Changes to a minibinder against a peptidyl-prolyl isomerase

The target is a peptidyl-prolyl cis-trans isomerase from Gammaproteobacteria, or possibly one domain of it. Enzymes of this kind speed the rotation of peptide bonds that precede proline.

Target sequence: MSSKEDKIKCESVDQLDQIQIVEGLKAKILKKGFGRAAVKGDYAKTNVWLWLYDESSENNRGKFIWESGSSPFEFQLGANQVIKGWDLGVPCMLEGETRELIIDGDLAYGSSGAGEIPPDATLIFVIELLKLTATD

The binder is a helical miniprotein of 67 residues, starting from this sequence: QFFASFSPEEQENFLESFMQFYEAFMELVEELKNASGEEYEKKAKRLENYVLMFPGFVRFMEELEAQ

The two are predicted to dock like this:
């Protein structure tokens, strides 16, 4: 069973424009969801778009890296499977919500980078939360 | 260091999920061996993106290879 900290209220999800979740991680709701909120341990099924963050580009979306396309991306939330920024930024998303995350390199692929992602790159993700499946 | 920093419960859960990931990863690799032309390129891209999006599992595989 998760700790009391893992059941933190999702009050900030309902408010707004861009917010800072923690140092190096900003979130913005693009489309409100109406389902239940994602919690640690859930299996999440998502549509995903990924760009390198670029301050001079429109909507800060620089080089396009990847999208899930017709094959939704599935992962277990809070389980260290994906980058840290996702494990911190996806909790409290409502089923049906689309959220934009701006993730500093320290919460992403770090100084090593990955594939087309250079060292220390700040990333911008758009994540549509399609389905949550709870775990016991 | 990565895996070793997890609690024992986290390690057990991670390993269970990792085995599922690894089976799916190997299935994609096998599908790629049987693909050609445009289908090969599509499957190769899927494999690359699958690896990109699961850095935790990839890091664990790298730790295993270093042993």
């Amino acid at each position: 069973m998760s700790s009391k900290e893992d059941k933190i209220k999702c009050e900030s999800v309902d408010q707004l424009d861009q917010i800072q979740i923690v140092e190096g991680l900003k979130a913005k709701i693009l489309k409100k969801g109406f389902g239940r909120a994602a919690v640690k341990g859930d299996y999440a099924k998502t549509n995903v778009w990924l760009w390198l963050y670029d301050e001079s580009s429109e909507n800060n979306r620089g080089k396009f890296i990847w999208e899930s396309g017709s094959s939704p991306f599935e992962f277990q939330l809070g389980a260290n499977q994906v980058i840290k920024g996702w494990d911190l930024g996806v909790p409290c998303m409502l089923e049906g919500e689309t959220r934009e995350l701006i993730i500093d390199g320290d919460l992403a692929y770090g100084s090593s980078g990955a594939g087309e992602i250079p060292p220390d790159a700040t990333l911008i993700f758009v994540i549509e939360l399609l389905k949550l499946t709870a775990t016991d | 260091q990565f895996f070793a920093s997890f609690s024992p419960e986290e390690q057990e859960n991670f390993l269970e999920s990792f085995m599922q990931f690894y089976e799916a990863f190997m299935e994609l690799v096998e599908e790629l061996k049987n693909a050609s032309g445009e289908e090969y390129e599509k499957k190769a891209k899927r494999l690359e993106n699958y690896v990109l999006m699961f850095p935790g599992f990839v890091r664990f595989m790298e730790e295993l290879e270093a042993q």

The site is a hydrophobic pocket formed by target residues that include Trp66, Phe73, Val82, Ile83, Trp86, Tyr109 and Phe125, with polar Gln76, Asn80 and Gln81 along one edge. The binder meets it mainly with the end of its second helix, the start of its third and the loop between them. All structures here are computed, as is every judgment of whether binding rises, falls or holds; nothing is measured. Each mutant is built on and compared with the baseline, the best design up to that point.

1. The first mutant has glutamine in place of Phe54 and glutamate in place of Pro55. In the starting binder, loop residue Phe54 rests against target Phe73, Phe75, Gln81 and Val82, while Pro55 opens the third helix beside target Val82, Ile83 and Tyr109. Computed binding goes up, and both changes enter the baseline. Gln54 keeps only Phe73. Glu55 still lies against Ile83 and Tyr109 and adds a hydrogen bond between its backbone and that of target Gln81. Removing proline frees a backbone NH, which may help that pairing, but the two changes cannot be credited separately.

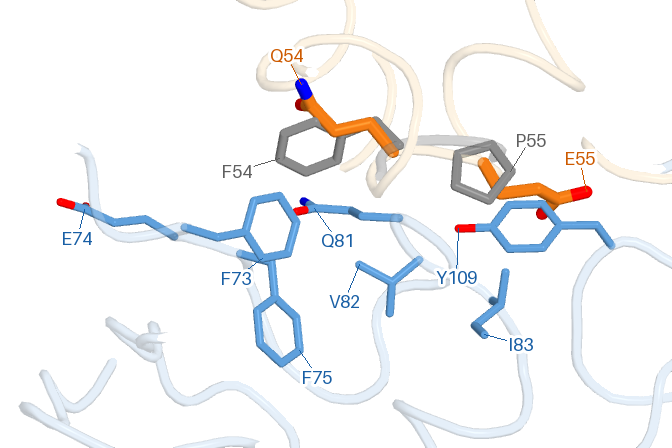
Glutamine in place of Phe54 and glutamate in place of Pro55 near target Phe73, Gln81, Ile83 and Tyr109, with old side chains gray, new ones orange and target residues blue. Only one of the repeated predictions is pictured each time, with dashes for its possible hydrogen bonds; the text goes by what most predictions agree on, which may be fewer bonds.

2. This mutant puts valine in place of Gly56, a third-helix residue whose backbone hydrogen-bonds to the backbone of target Gln81. Computed binding goes down sharply, so glycine stays. The binder has no reliable modelled position on the target. Backbones that pair this closely may leave no room for a branched side chain.

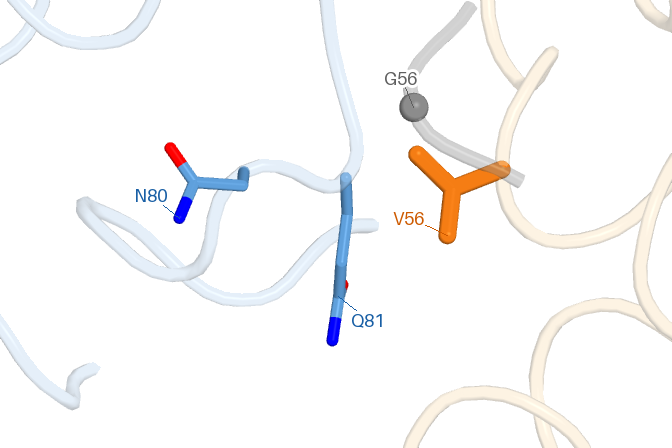
Valine in place of Gly56, beside target Asn80 and Gln81.

3. Next comes asparagine in place of Gly56, again at the backbone pairing with target Gln81. The result is a large drop in computed binding, and the baseline stands. Once more the complex cannot be modelled with confidence. Since a polar side chain fares as poorly as a nonpolar one, the position probably needs glycine's small size or its backbone freedom.

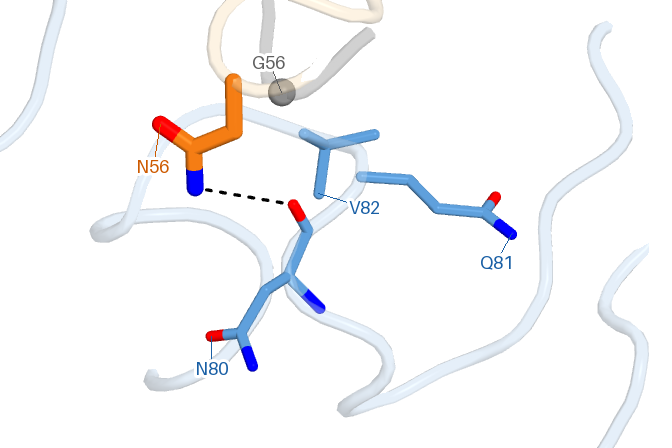
Asparagine in place of Gly56, with target Asn80, Gln81 and Val82.

4. Near the end of the binder's second helix, glutamine goes in place of Leu52. The leucine touches target Trp66 and Tyr109, and its backbone hydrogen-bonds to Tyr109. Computed binding goes down steeply, and leucine is retained. Gln52 preserves the hydrogen bond but now leans on target Ala114 instead of the aromatic rings. New hydrogen bonds from binder Ser17 to target Gln76 and binder Arg46 to target Ser71 do not compensate. A polar amide is likely a poor match for this greasy surface.

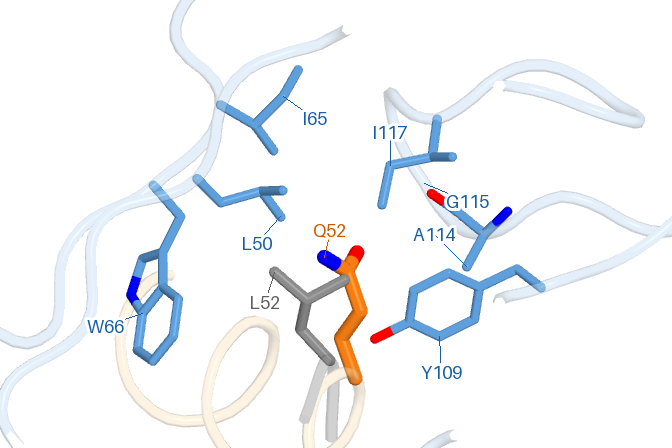
Glutamine in place of Leu52, among target Trp66, Tyr109, Ala114 and Ile117.

5. Two changes come together: tryptophan in place of Phe6 and phenylalanine in place of Leu52. Phe6, in the binder's opening loop, touches target Asn80, and Leu52 sits against target Trp66 and Tyr109. Down goes computed binding, by a wide margin, and neither change is kept. No trustworthy arrangement of the complex emerges. Both side chains grow, so crowding is plausible, but either could be responsible.

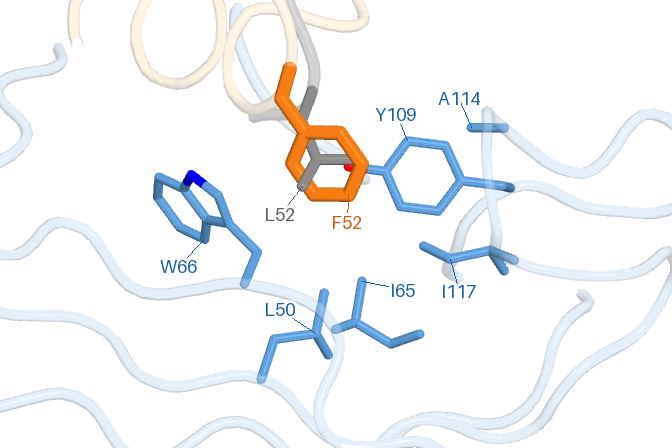
Phenylalanine in place of Leu52, with target Leu50, Trp66, Tyr109 and Ile117.

6. This mutant has tyrosine in place of Gln54, the binder loop residue that touches target Phe73. Computed binding goes up, and Tyr54 joins the baseline. The tyrosine lies against Phe73 and also hydrogen-bonds to the backbone of target Glu74. Nearby, binder Leu52 trades its side-chain contact with target Tyr109 for Ala114. Tyrosine probably suits this spot because it offers both a ring for Phe73 and a hydroxyl that can reach exposed backbone.

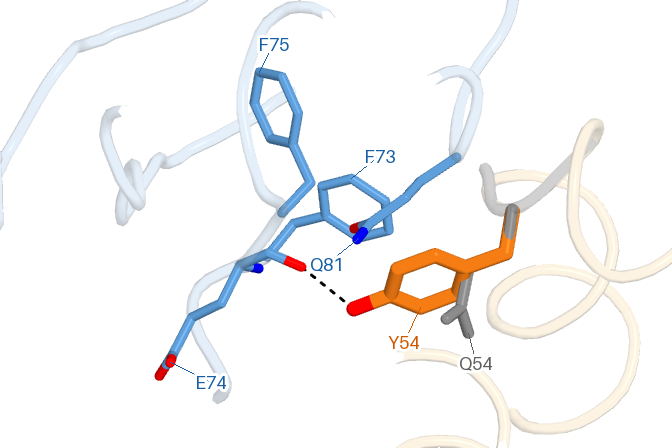
Tyrosine in place of Gln54, next to target Phe73, Glu74 and Phe75.

7. Here the changes are glycine in place of Ser17 and leucine in place of Phe57. Both old residues meet target Gln81: Ser17 by a hydrogen bond from the binder's first helix, Phe57 by nonpolar contact from the third. Computed binding goes down heavily, leaving the baseline as it is. The docking is too uncertain to assign contacts. Glycine may loosen the first helix and leucine may cover Gln81 less well, but this mutant cannot separate those effects.

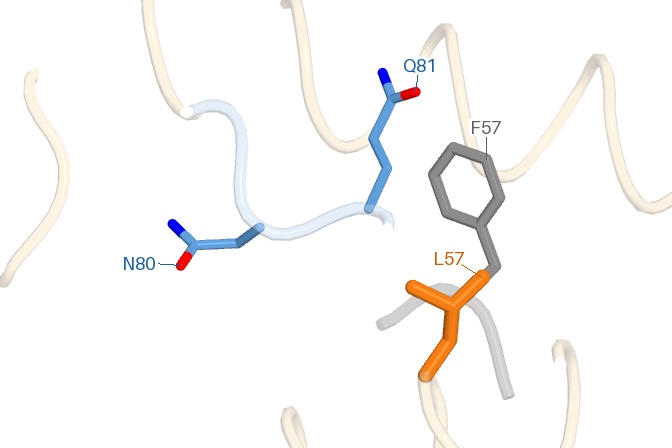
Leucine in place of Phe57 near target Asn80 and Gln81, with the mutant laid onto the baseline's pose.

8. This pair is tyrosine in place of Phe2 and glutamine in place of Glu55. Binder Phe2 touches target Asn80; Glu55 pairs with the Gln81 backbone and rests on target Ile83 and Tyr109. With both changes, computed binding goes down, and they are dropped. Tyr2 hydrogen-bonds to the Asn80 backbone, while Gln55 keeps the glutamate's contacts, so the contacts offer no clear explanation. One possibility is that the negative charge helps stabilize the start of the third helix, though the change at position 2 could equally be the cause.

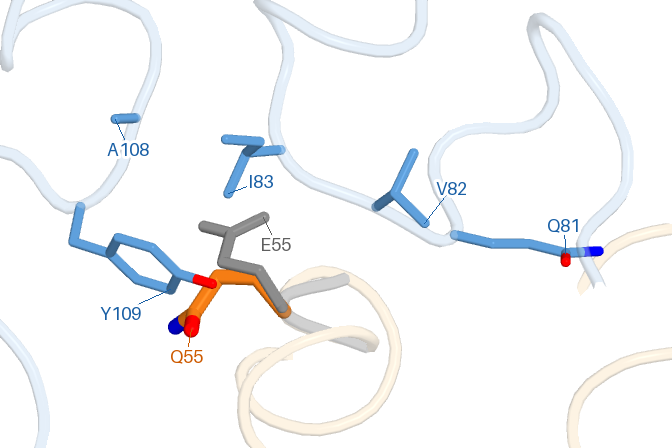
Glutamine in place of Glu55, beside target Gln81, Val82, Ile83 and Tyr109.

9. The mutant carries asparagine in place of Ser17 and methionine in place of Asn49. Ser17 hydrogen-bonds to target Gln81, and Asn49, in the binder's second helix, touches target Trp66. Computed binding goes down a long way, and the baseline is unchanged. The model finds no dependable placement for the binder. Either longer side chain might obstruct the approach, but neither is tested alone.

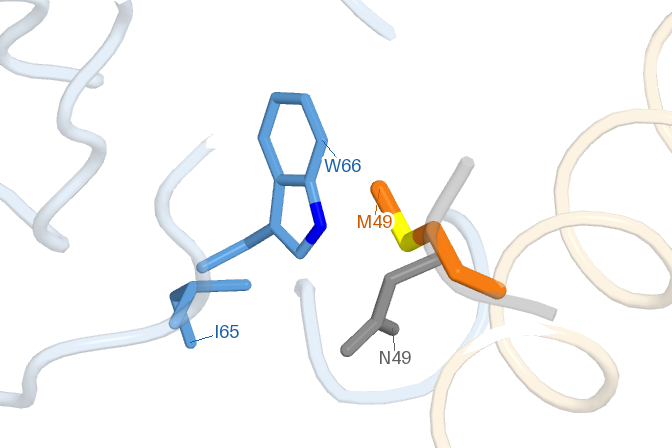
Methionine in place of Asn49 near target Ile65 and Trp66, with the mutant laid onto the baseline's pose.

10. Now methionine goes in place of Leu52, which in the current baseline touches target Ala114 and hydrogen-bonds through its backbone to target Tyr109. Computed binding goes up, making this the new baseline. Met52 keeps that bond and reaches target Leu50, Trp66, Tyr109 and Ile117. Elsewhere, binder Phe14 gains contact with target Asn80, and binder Ser17 loses its bond to Gln81. A flexible, unbranched, nonpolar chain seems to fill this recess better than leucine, without the polarity of glutamine or the rigid bulk of phenylalanine.

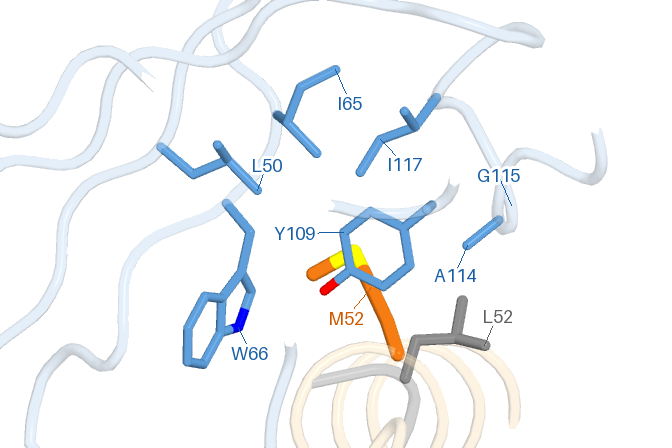
Methionine in place of Leu52, among target Leu50, Trp66, Tyr109 and Ile117.

11. This mutant has valine in place of Glu55, the binder residue that pairs with the target Gln81 backbone and lies on Ile83 and Tyr109. A steep fall in computed binding follows, so glutamate remains. The binder shifts, and Val55 has no consistent contact with the target. Binder Asn13, Phe14 and Met52 also lose target Gln76, Asn80 and Leu50, respectively. Valine branches close to the backbone, which may disturb the start of the helix and its fit against Gln81.

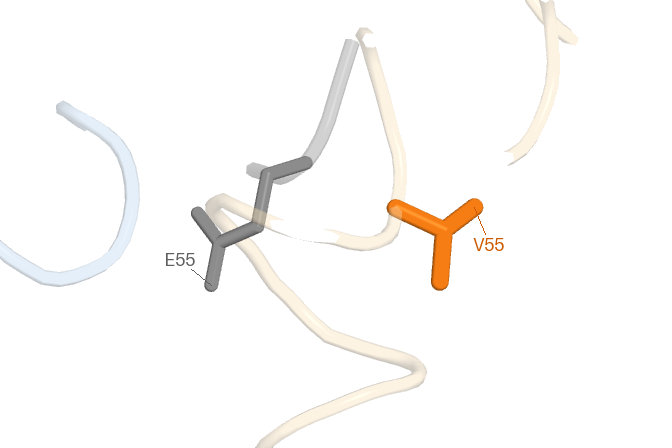
Valine in place of Glu55, with the old binder laid onto the new pose and no target residue close enough to draw.

12. In the binder's first helix, tyrosine goes in place of Phe25, which makes no lasting contact with the target. Computed binding goes down sharply, and the change is discarded. Tyr25 also stays clear of the target, yet binder Asn13 loses its hydrogen bond to target Gln76 and binder Glu55 its backbone bond to Gln81. The effect is presumably indirect, perhaps because the added hydroxyl upsets packing between the binder's helices.

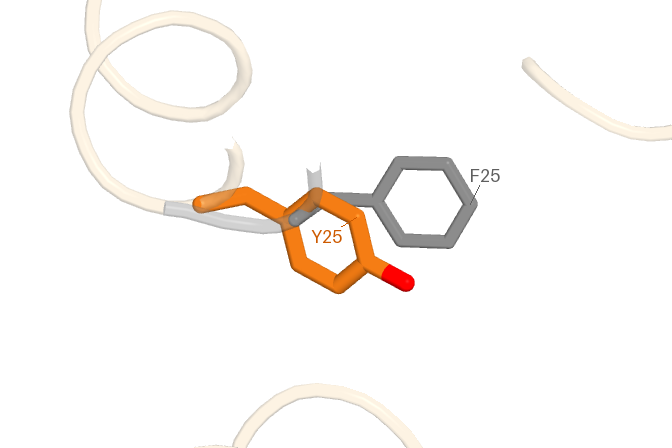
Tyrosine in place of Phe25, with no target residue close enough to draw.

13. This mutant combines arginine in place of Glu16 with tyrosine in place of Phe25. Neither of these first-helix binder residues regularly touches the target. Computed binding again goes down by a large amount, and the baseline holds. The new side chains do not engage the target either, while binder Asn13 loses target Gln76 and binder Met52 loses target Leu50. Tyr25 alone gives a large drop, so Arg16 evidently fails to rescue it; its own effect is unknown.

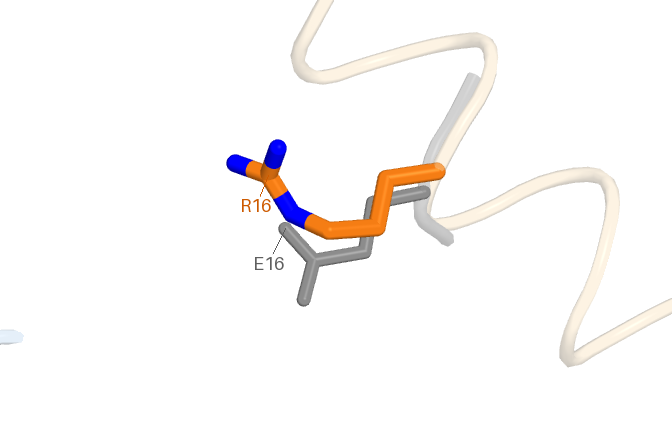
Arginine in place of Glu16, with no target residue near enough to be shown.

14. The change here is leucine in place of Phe6, the binder loop residue touching target Asn80. Computed binding stays about level, and the baseline keeps phenylalanine. Leu6 no longer holds on to the target. Also gone are the salt bridge from binder Glu10 to target Lys40, the contact of binder Phe14 with Asn80 and the backbone bond from binder Glu55 to Gln81. These contacts may contribute little individually, or their loss may be offset in ways the contacts do not show.

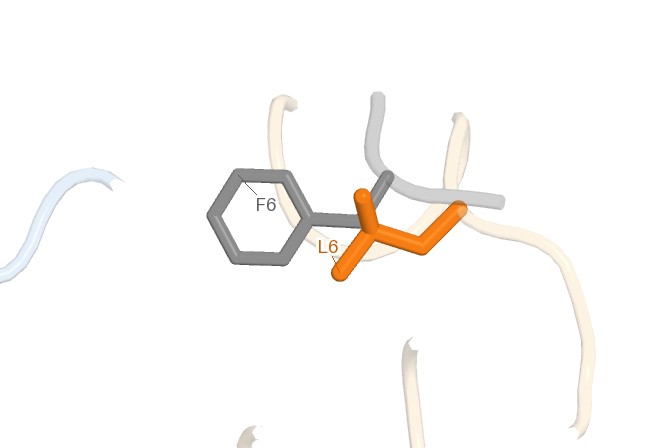
Leucine in place of Phe6, with the old binder laid onto the new pose and no target residue within drawing range.

15. This mutant has leucine in place of Phe57 as its only change, at the binder position that lies against target Gln81. Computed binding goes down strongly, so phenylalanine stays. Leu57 still touches Gln81, and binder Ser17 regains its hydrogen bond there, but binder Asn13 loses target Gln76. The broad, flat ring may cover Gln81 or brace the binder's helices better than leucine can. This change could by itself account for the drop in mutant 7.

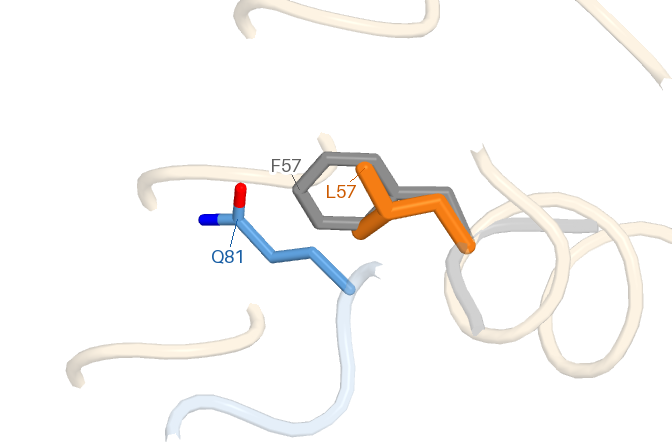
Leucine in place of Phe57, against target Gln81.

16. At the end of the binder's second helix, leucine goes in place of Met53, which reaches into the pocket formed by target Trp66, Phe73, Trp86 and Phe125. Computed binding goes down markedly, and methionine is kept. Leu53 touches the first three but not Phe125, and the binder moves. Binder Tyr50 picks up target Phe73, while binder Phe2 and Phe6 lose target Asn80 and binder Glu10 loses target Lys40. The shorter, branched leucine probably cannot seat as deeply.

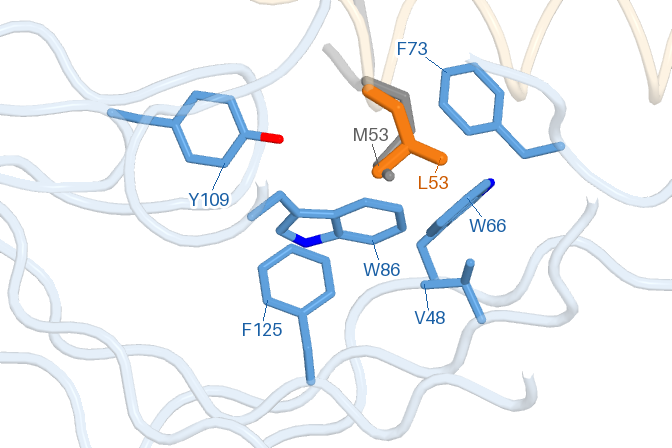
Leucine in place of Met53, among target Trp66, Phe73, Trp86 and Phe125.

The best design overall is mutant 10, which differs from the start by Met52, Tyr54 and Glu55. Its computed binding is far above that of the starting design, and its interface is modelled with confidence.

Final sequence: QFFASFSPEEQENFLESFMQFYEAFMELVEELKNASGEEYEKKAKRLENYVMMYEGFVRFMEELEAQ

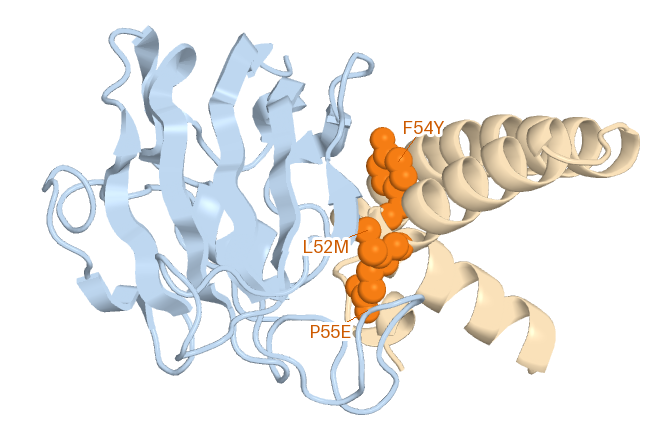
The whole final complex, with the target pale blue, the binder pale orange and the side chains that differ from the start as orange spheres.

For this target, the predictions favor an interface carried by binder positions 52 to 57. Positions 52 and 53 do best with long, flexible, nonpolar methionines, the first reaching target Leu50, Trp66, Tyr109 and Ile117, the second entering the aromatic pocket as far as Phe125. Position 54 favors tyrosine, with a ring for target Phe73 and a hydrogen bond to the Glu74 backbone. Along target Gln81, the preferred binder residues are glutamate at 55, glycine at 56 and phenylalanine at 57.

Around this core, the final model has salt bridges from binder Glu10 to target Lys40 and binder Lys45 to target Glu116, and a hydrogen bond from binder Asn13 to target Gln76. That bond disappears in several poorly scoring mutants, though its own contribution is untested. Binder Phe6 tolerates leucine. The predictions argue against a polar amide at 52, branched side chains at 53 and 55, anything added at 56 and leucine at 57. They also favor keeping binder Phe25, since even a residue away from the target can be important to computed binding.